# Nanobody design against bacterial methylglyoxal synthase

Target, methylglyoxal synthase: MIALIAHDKKKLDLALFVQKHADFFRLVPCVATYSTGQILRDKVGIQVEQVAHGPDGGDLIIGGRIAMGQVQAVIFFRDPLTAQPHEPDVSALLRVCDVHNIPLATNLGTAEAIVDWMKEQLGQE

Starting nanobody (numbered sequentially along the chain): QVQLVESGGGVVQTGDSLMLSCTVSGHTSDIYALGWFRQTPRKQREFVAAILGRIDKTIYGNSVKGRFTVSRDNAKNMVYLRMNSLKPEDTAVYFCAVMVPFKLPVKDPDNYDYWGQGTQVTVSS

In silico complex, binder last:
């Protein structure tokens, strides 16, 4: 599955990105933190599994899925300028991506590159 | 457990059409993709076609695109490969396979978890 996560100030940016690539995101299983998933369902109309809110352990749930080998890529639009109440959970998620060699995008430029790579892996031209 | 049985192989002439069938039985609810591969004595298994279970998206190998059609009948748990305009180069053992958890790349045979026994297709000059 593909994990889709955004901090509050980045949720619109993520929704616009997913909408730009909506044909791709309809082909693959997606998982998101609760509020992020709700925006993606409502604004973009993709199917997405929603887990808990990020501050309520949603990032840790996604981290667990990564550790179990269930996640092929993570797109996580972070707000680097605002302290987060769950910073340890965010750091743990980033670390788990590194440990399991999971492609991770924390910004739009990297997310575009990862989506292009995933389209090629699906056998789409 | 998923069990796959191919049928419909045989000997045909150049330019003929042939349809292969694959019966899929067992625990089928978690299948992400159903694929067809082929193998000749001198080569690795070559990707032929797949159908992605979420929205019935079809994907074809370059050598068969425009000539072959993959389809399925969910009520009968059957997957079909219609092969038109057959050439001697299409001579191979054809395998049906299923991908249970979502994996990339879709064209990689190592990402398919269950395989049929294979059926021989021979195209005479």
């Amino acid at each position: 599955m593909i994990a889709l996560i955004a901090h509050d100030k980045k949720k619109l940016d993520l929704a616009l990105f997913v909408q730009k690539h909506a044909d791709f995101f309809r082909l693959v299983p997606c998982v998101a933190t609760y509020s992020t998933g709700q925006i993606l369902r409502d604004k973009v109309g993709i199917q997405v599994e929603q887990v808990a809110h990020g501050p309520d352990g949603g990032d840790l749930i996604i981290g667990g899925r990564i550790a179990m080998g269930q996640v092929q890529a993570v797109i996580f639009f972070r707000d680097p300028l605002t302290a987060q109440p769950h910073e340890p959970d965010v750091s743990a998620l980033l670390r788990v991506c590194d440990v399991h060699n999971i492609p991770l995008a924390t910004n739009l430029g990297t997310a575009e590159a990862i989506v292009d790579w995933m389209k090629e892996q699906l056998g789409q031209e | 457990q998923v069990q796959l049985v191919e049928s419909g192989g045989g000997v045909v002439q150049t330019g003929d059409s042939l349809m292969l069938s694959c019966t899929v039985s067992g625990h089928t609810s978690d299948i992400y993709a159903l694929g067809w591969f082929r193998q000749t004595p001198r080569k690795q298994r070559e990707f032929v076609a797949a159908i992605l279970g979420r929205i019935d998206k079809t994907i074809y190998g370059n050598s068969v695109k425009g000539r072959f059609t993959v389809s399925r009948d969910n009520a009968k748990n059957m997957v079909y490969l219609r092969m038109n305009s057959l050439k001697p180069e299409d001579t191979a053992v054809y395998f049906c396979a299923v991908m249970v958890p979502f994996k990339l790349p879709v064209k990689d045979p190592d990402n398919y978890d269950y395989w049929g026994q294979g059926t021989q297709v021979t195209v005479s000059s």

All structures and binding effects described here were predicted by computation, and none was measured.

## Variant 1: I55E, L104I, V106I

In the starting binder, I55 in CDR2 rested on target L27. In CDR3, L104 lay against helical target residues M118, Q121 and L122, while V106 touched L122 and formed a backbone hydrogen bond with Q121.

The swaps brought a large predicted gain, and this variant became the parent sequence. E55 reached target R26 as well as L27, placing an acid beside a positive charge. I104 traded target L122 for W117, and I106 kept the valine's contacts. Binder R54 also gained a hydrogen bond to the target V28 backbone. Charge pairing and a closer hydrophobic fit may both have contributed.

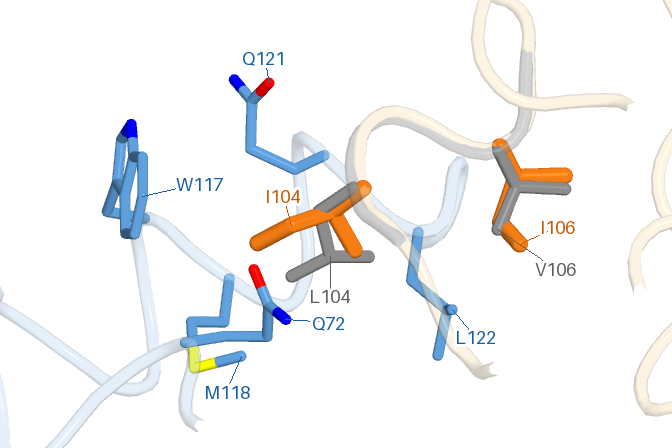
L104I and V106I near target W117, M118, Q121 and L122, with old side chains in gray, new ones in orange and target residues in blue. Here and below, any dashes link polar atoms that lie close in one sampled model; the description keeps to bonds found in a majority of the models.

## Variant 2: Y32N, R54S

Binder Y32, in CDR1, hydrogen-bonded to the target L27 backbone and leaned on P29. Binder R54 lay along target L27, V28 and P29, bonding to the V28 backbone.

Predicted binding was much weaker, so the parent sequence stayed. The variant could not be placed reliably on the target. Asparagine and serine can form hydrogen bonds, but were probably too short to reach the same backbone or cover the proline.

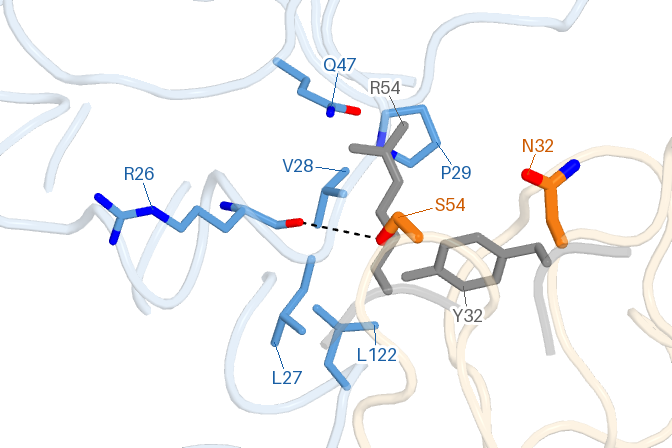
Y32N and R54S beside target L27, V28 and P29.

## Variant 3: R54S, I106M, K107N

These swaps replaced binder R54, on target L27 to P29; I106, on target Q121 and L122; and K107, which only grazed target G123.

The calculation strongly disfavored the combination, and it was dropped. No dependable binding mode emerged. R54S was shared with variant 2, making the loss of the long arginine a suspect, though it was never tested alone.

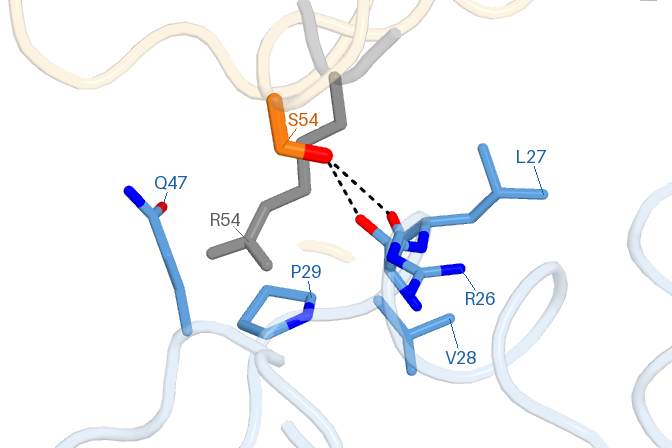
R54S near target R26, L27, V28 and P29.

## Variant 4: F102Y, P105G

In CDR3, F102 sat among target V28, P29, Q72 and M118, and P105 rested on target Q121.

Predicted binding was stronger, and both swaps entered the parent sequence. Y102 exchanged target M118 for I2 while keeping the other contacts. G105 hardly met target Q121, but binder I104 now reached target Q72. Tyrosine may suit this partly polar site, or glycine may have let the loop settle differently.

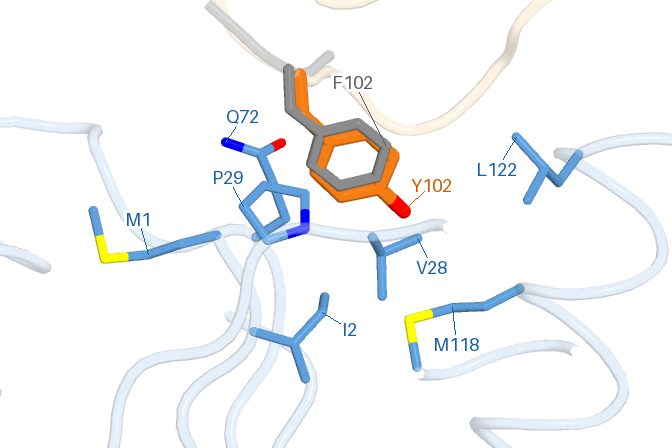
F102Y among target I2, V28, P29, Q72 and M118.

## Variant 5: Y102Q, G105F, I106M

All the swaps fell in CDR3, where Y102 contacted target I2, V28, P29 and Q72, G105 brushed target Q121, and I106 met target Q121 and L122.

The result was a large predicted loss, leaving the parent sequence unchanged. The binder's position became uncertain. Glutamine lacks the flat ring that had covered the hydrophobic target residues, and phenylalanine in place of glycine may have crowded the loop.

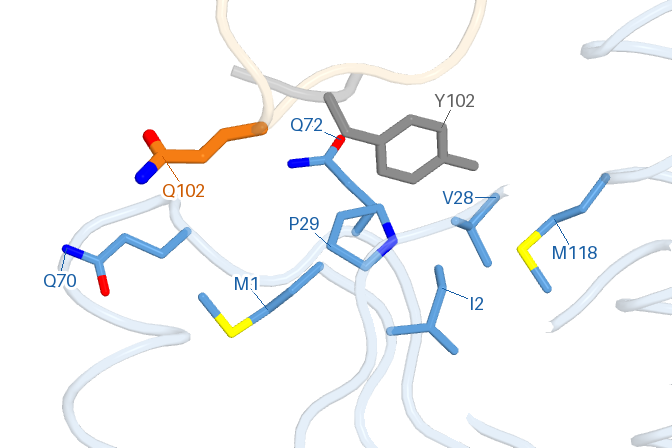
Y102Q overlaid on the parent's pose, near target I2, V28, P29 and Q72.

## Variant 6: Y32M, E55W, Y102N

Binder Y32 and Y102 both touched target P29, with Y32 also bonded to the L27 backbone. Binder E55 lay on target R26 and L27 and, in this parent, formed a salt bridge with R26.

This set was heavily disfavored by the calculation and was not kept. It yielded no trustworthy complex. Both rings and the negative charge vanished together, so any of those losses could have been responsible.

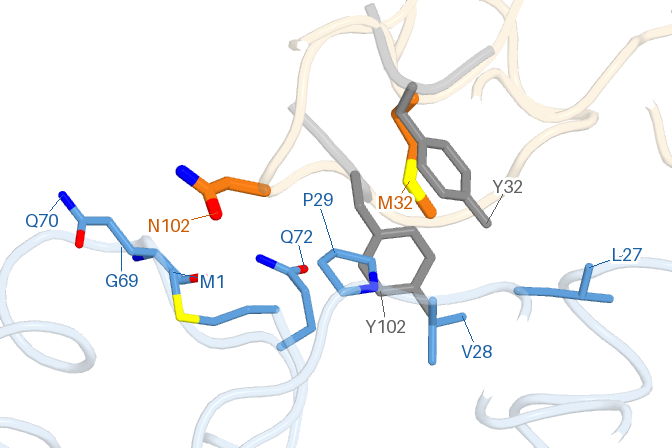
Y32M and Y102N overlaid on the parent's pose, around target L27, V28, P29 and Q72.

## Variant 7: Y32M, R54M, I106V

Methionine replaced binder Y32 and R54, each hydrogen-bonded to the target backbone at L27 or V28. Binder I106, against target Q121 and L122, reverted to valine.

Predicted binding fell sharply, and the parent sequence was retained. No convincing arrangement was found. Valine had made the same contacts as isoleucine in the starting binder, so the methionines seem likelier causes: they offer length but cannot donate side-chain hydrogen bonds.

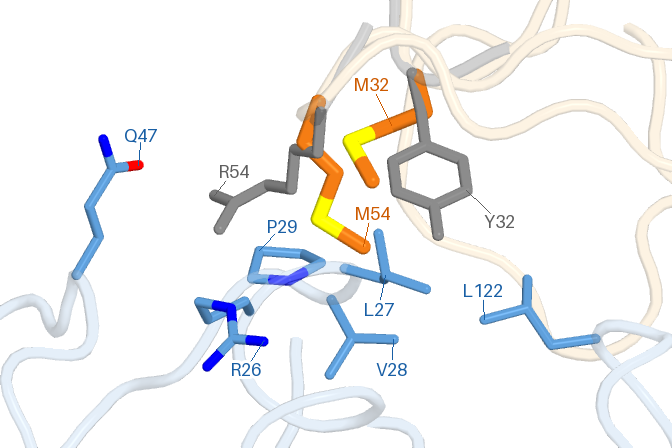
Y32M and R54M overlaid on the parent's pose, beside target L27, V28 and P29.

## Variant 8: Y32F, E55R, I106L

Before these swaps, binder Y32 bonded to the target L27 backbone, E55 paired with target R26, and I106 sat against target L122.

A large predicted loss ruled the variant out. Its placement on the target was unresolved. Arginine at binder position 55 would face another positive charge, a plausible source of repulsion, although the missing tyrosine hydroxyl and the leucine's different branching may also have mattered.

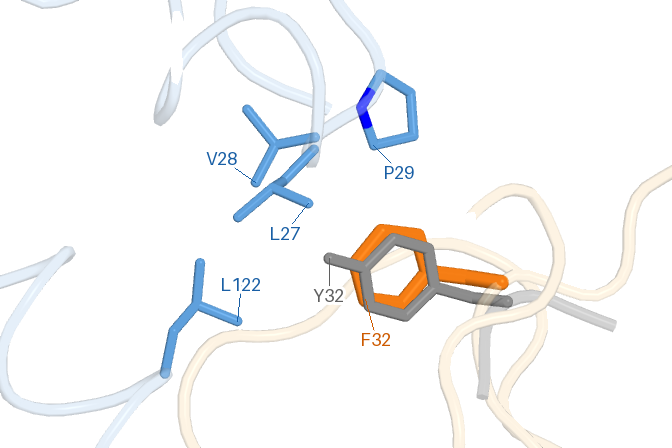
Y32F next to target L27, V28, P29 and L122.

## Variant 9: E55L, Y102F

Both swaps removed a polar group. Binder E55 had touched target L27 and formed the salt bridge with R26, while Y102 had reached target I2, V28, P29 and Q72.

Binding was predicted to be far weaker, and neither swap was carried forward. L55 touched only target L27, and F102 lost target I2. Phenylalanine had been present in the favored variant 1, which points toward the lost salt bridge, though the tyrosine's contribution could not be separated.

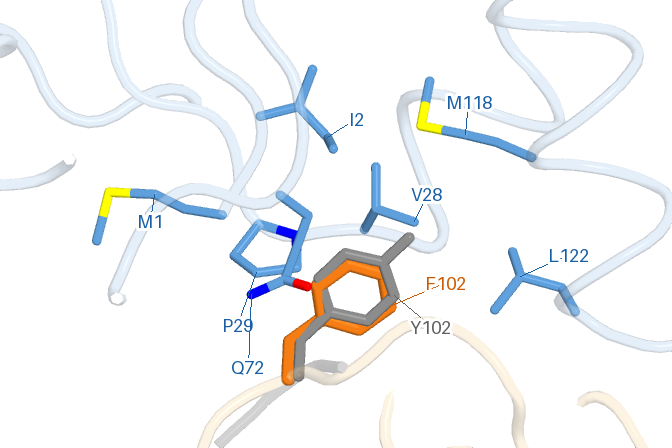
Y102F among target I2, V28, P29 and Q72.

## Variant 10: K57H, P101E, K107R

Binder K57, in CDR2, rested on target L27. In CDR3, neither P101 nor K107 had a lasting target contact.

The calculation favored this variant, which became the parent sequence. H57 stayed on target L27 and hydrogen-bonded to the L122 backbone. R107 bonded to the backbone of target E120 and Q121, while E101 made no persistent contact. Binder I59 gained target L122 and I104 gained a backbone hydrogen bond to target Q72, but I106 lost its bond with target Q121. Carbonyls near a helix end are often free to accept hydrogen bonds, which may explain why H57 and R107 fitted here.

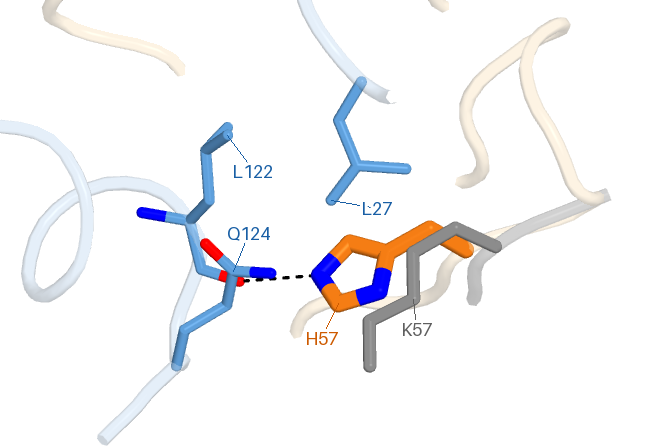
K57H near target L27, L122 and Q124.

## Variant 11: R54Y, G105R, I106K

Binder R54 spanned target L27 to P29 and bonded to the V28 backbone. Binder G105 skimmed target Q121, and I106 lay on target L122.

Predicted binding dropped steeply, so the swaps were discarded. The model settled on no clear orientation. Tyrosine may not reproduce arginine's reach and bonding geometry, and the other swaps put positive charges beside R107, one of them at a hydrophobic contact.

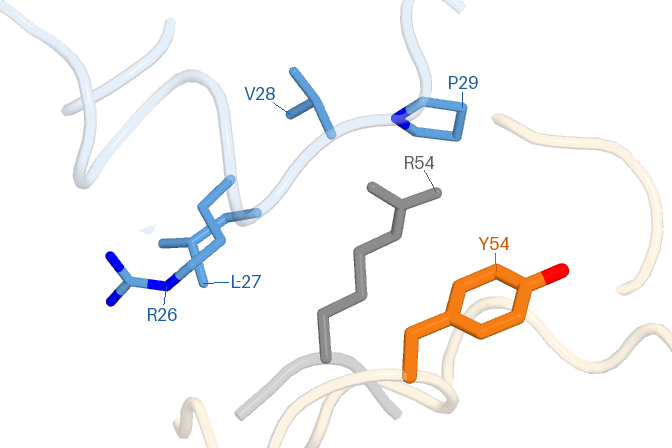
R54Y beside target R26, L27, V28 and P29.

## Variant 12: T58M, K103S

Binder T58, in CDR2, made only glancing contact with target L122. Binder K103, in CDR3, lay against target Q72.

The pair was strongly disfavored by the calculation, and the parent sequence stood. M58 found no stable partner, and S103 scarcely reached target Q72. Binder I104 lost its backbone hydrogen bond to Q72, and R54 no longer packed against target V28. The lysine may have helped hold CDR3 in place, but these modest changes do not fully explain the size of the effect.

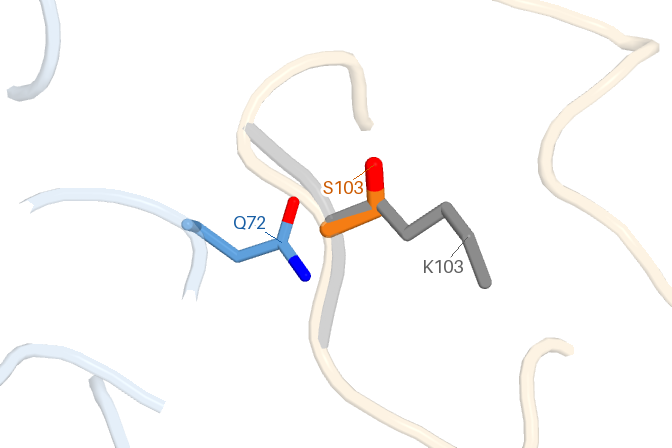
K103S next to target Q72.

## Variant 13: Y32F, R107M

Both original side chains bonded to target backbone: binder Y32 at L27, while also touching P29, and R107 at E120 and Q121.

This variant showed a predicted loss and was set aside. F32 packed against target V28, P29 and L122 without the hydrogen bond, and M107 had no sustained contact. Binder L52 gained target L27 and L122, and I106 recovered its bond with target Q121, while R54 lost its packing on target V28. The new contacts apparently did not make up for the lost hydrogen bonds.

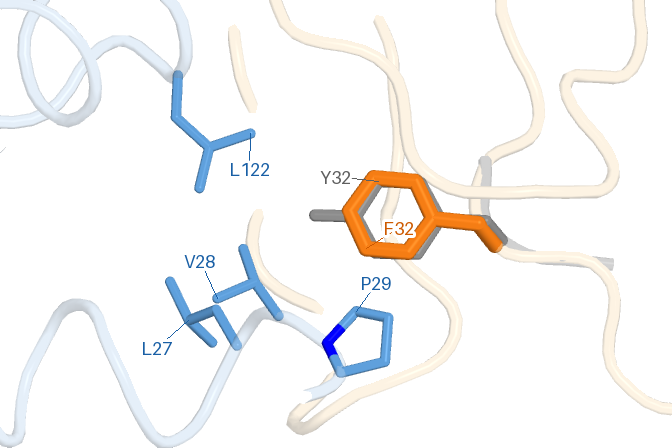
Y32F among target L27, V28, P29 and L122.

## Variant 14: H57Y, Y102H

These swaps exchanged ring types. Binder H57 had touched target L27 and bonded to the L122 backbone, and Y102 had covered target I2, V28, P29 and Q72.

Much weaker predicted binding left the parent sequence in place. No reliable docking was obtained. Tyrosine may be too long for the histidine's hydrogen bond, and histidine too small and polar for the tyrosine's site.

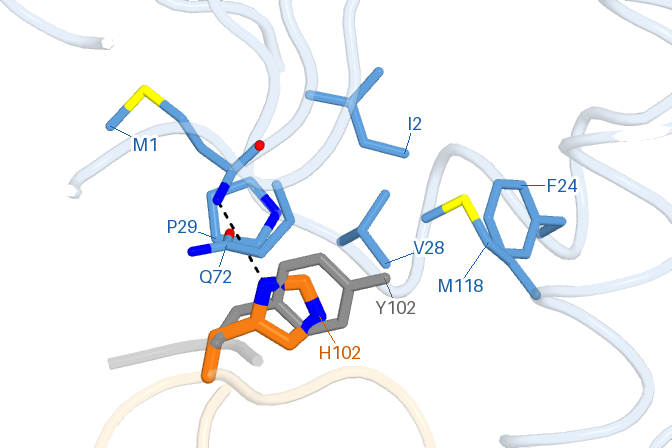
Y102H near target I2, V28, P29 and Q72.

## Variant 15: R54P, Y102L, I104L

Binder R54 and Y102 both contacted target V28 and P29. Binder I104 nestled against target Q72, W117, M118 and Q121, with a backbone hydrogen bond to Q72.

The calculation returned a large predicted loss, and the swaps were not adopted. The complex was poorly defined. Leucine at 104 had been accommodated in the starting binder, so suspicion falls more on the lost ring at 102 and on proline, which removes arginine's hydrogen bond and constrains CDR2.

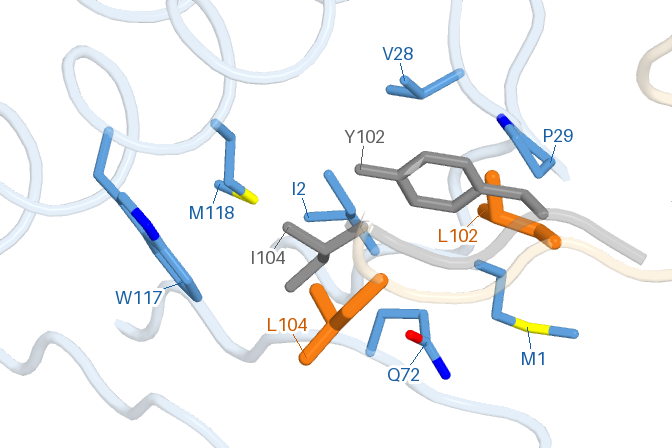
Y102L and I104L overlaid on the parent's pose, near target V28, P29, Q72, W117 and M118.

## Final design

Variant 10 was the best overall: QVQLVESGGGVVQTGDSLMLSCTVSGHTSDIYALGWFRQTPRKQREFVAAILGREDHTIYGNSVKGRFTVSRDNAKNMVYLRMNSLKPEDTAVYFCAVMVEYKIGIRDPDNYDYWGQGTQVTVSS

It carried I55E, K57H, P101E, F102Y, L104I, P105G, V106I and K107R. Its interface was modelled with confidence, and its predicted binding was much stronger than at the start.

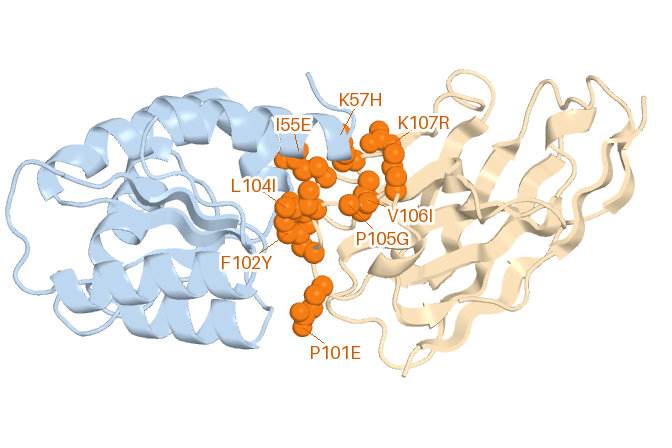
The final complex, with the target in pale blue, the binder in pale orange and side chains that differ from the start as orange spheres.

## What the target wants from a binder

Along target R26 to P29, the predictions favored hydrogen-bond donors with enough bulk to cover the surface, namely binder Y32 and R54, and an acid at 55 to pair with R26. They favored tyrosine at binder 102, over target I2, V28, P29 and Q72, with the long K103 also against Q72.

On target W117 to L122, the favored design placed branched hydrophobic side chains at binder 59, 104 and 106, with a small glycine at 105. Binder H57 and R107 supplied hydrogen bonds to the backbone at the helix end.

Because swaps always came in groups, each individual preference is an inference. The predictions argued against replacing Y32, R54 or Y102, losing or reversing the charge at 55, shortening K103, adding bulk at 105, and trading backbone hydrogen bonds for hydrophobic contact alone.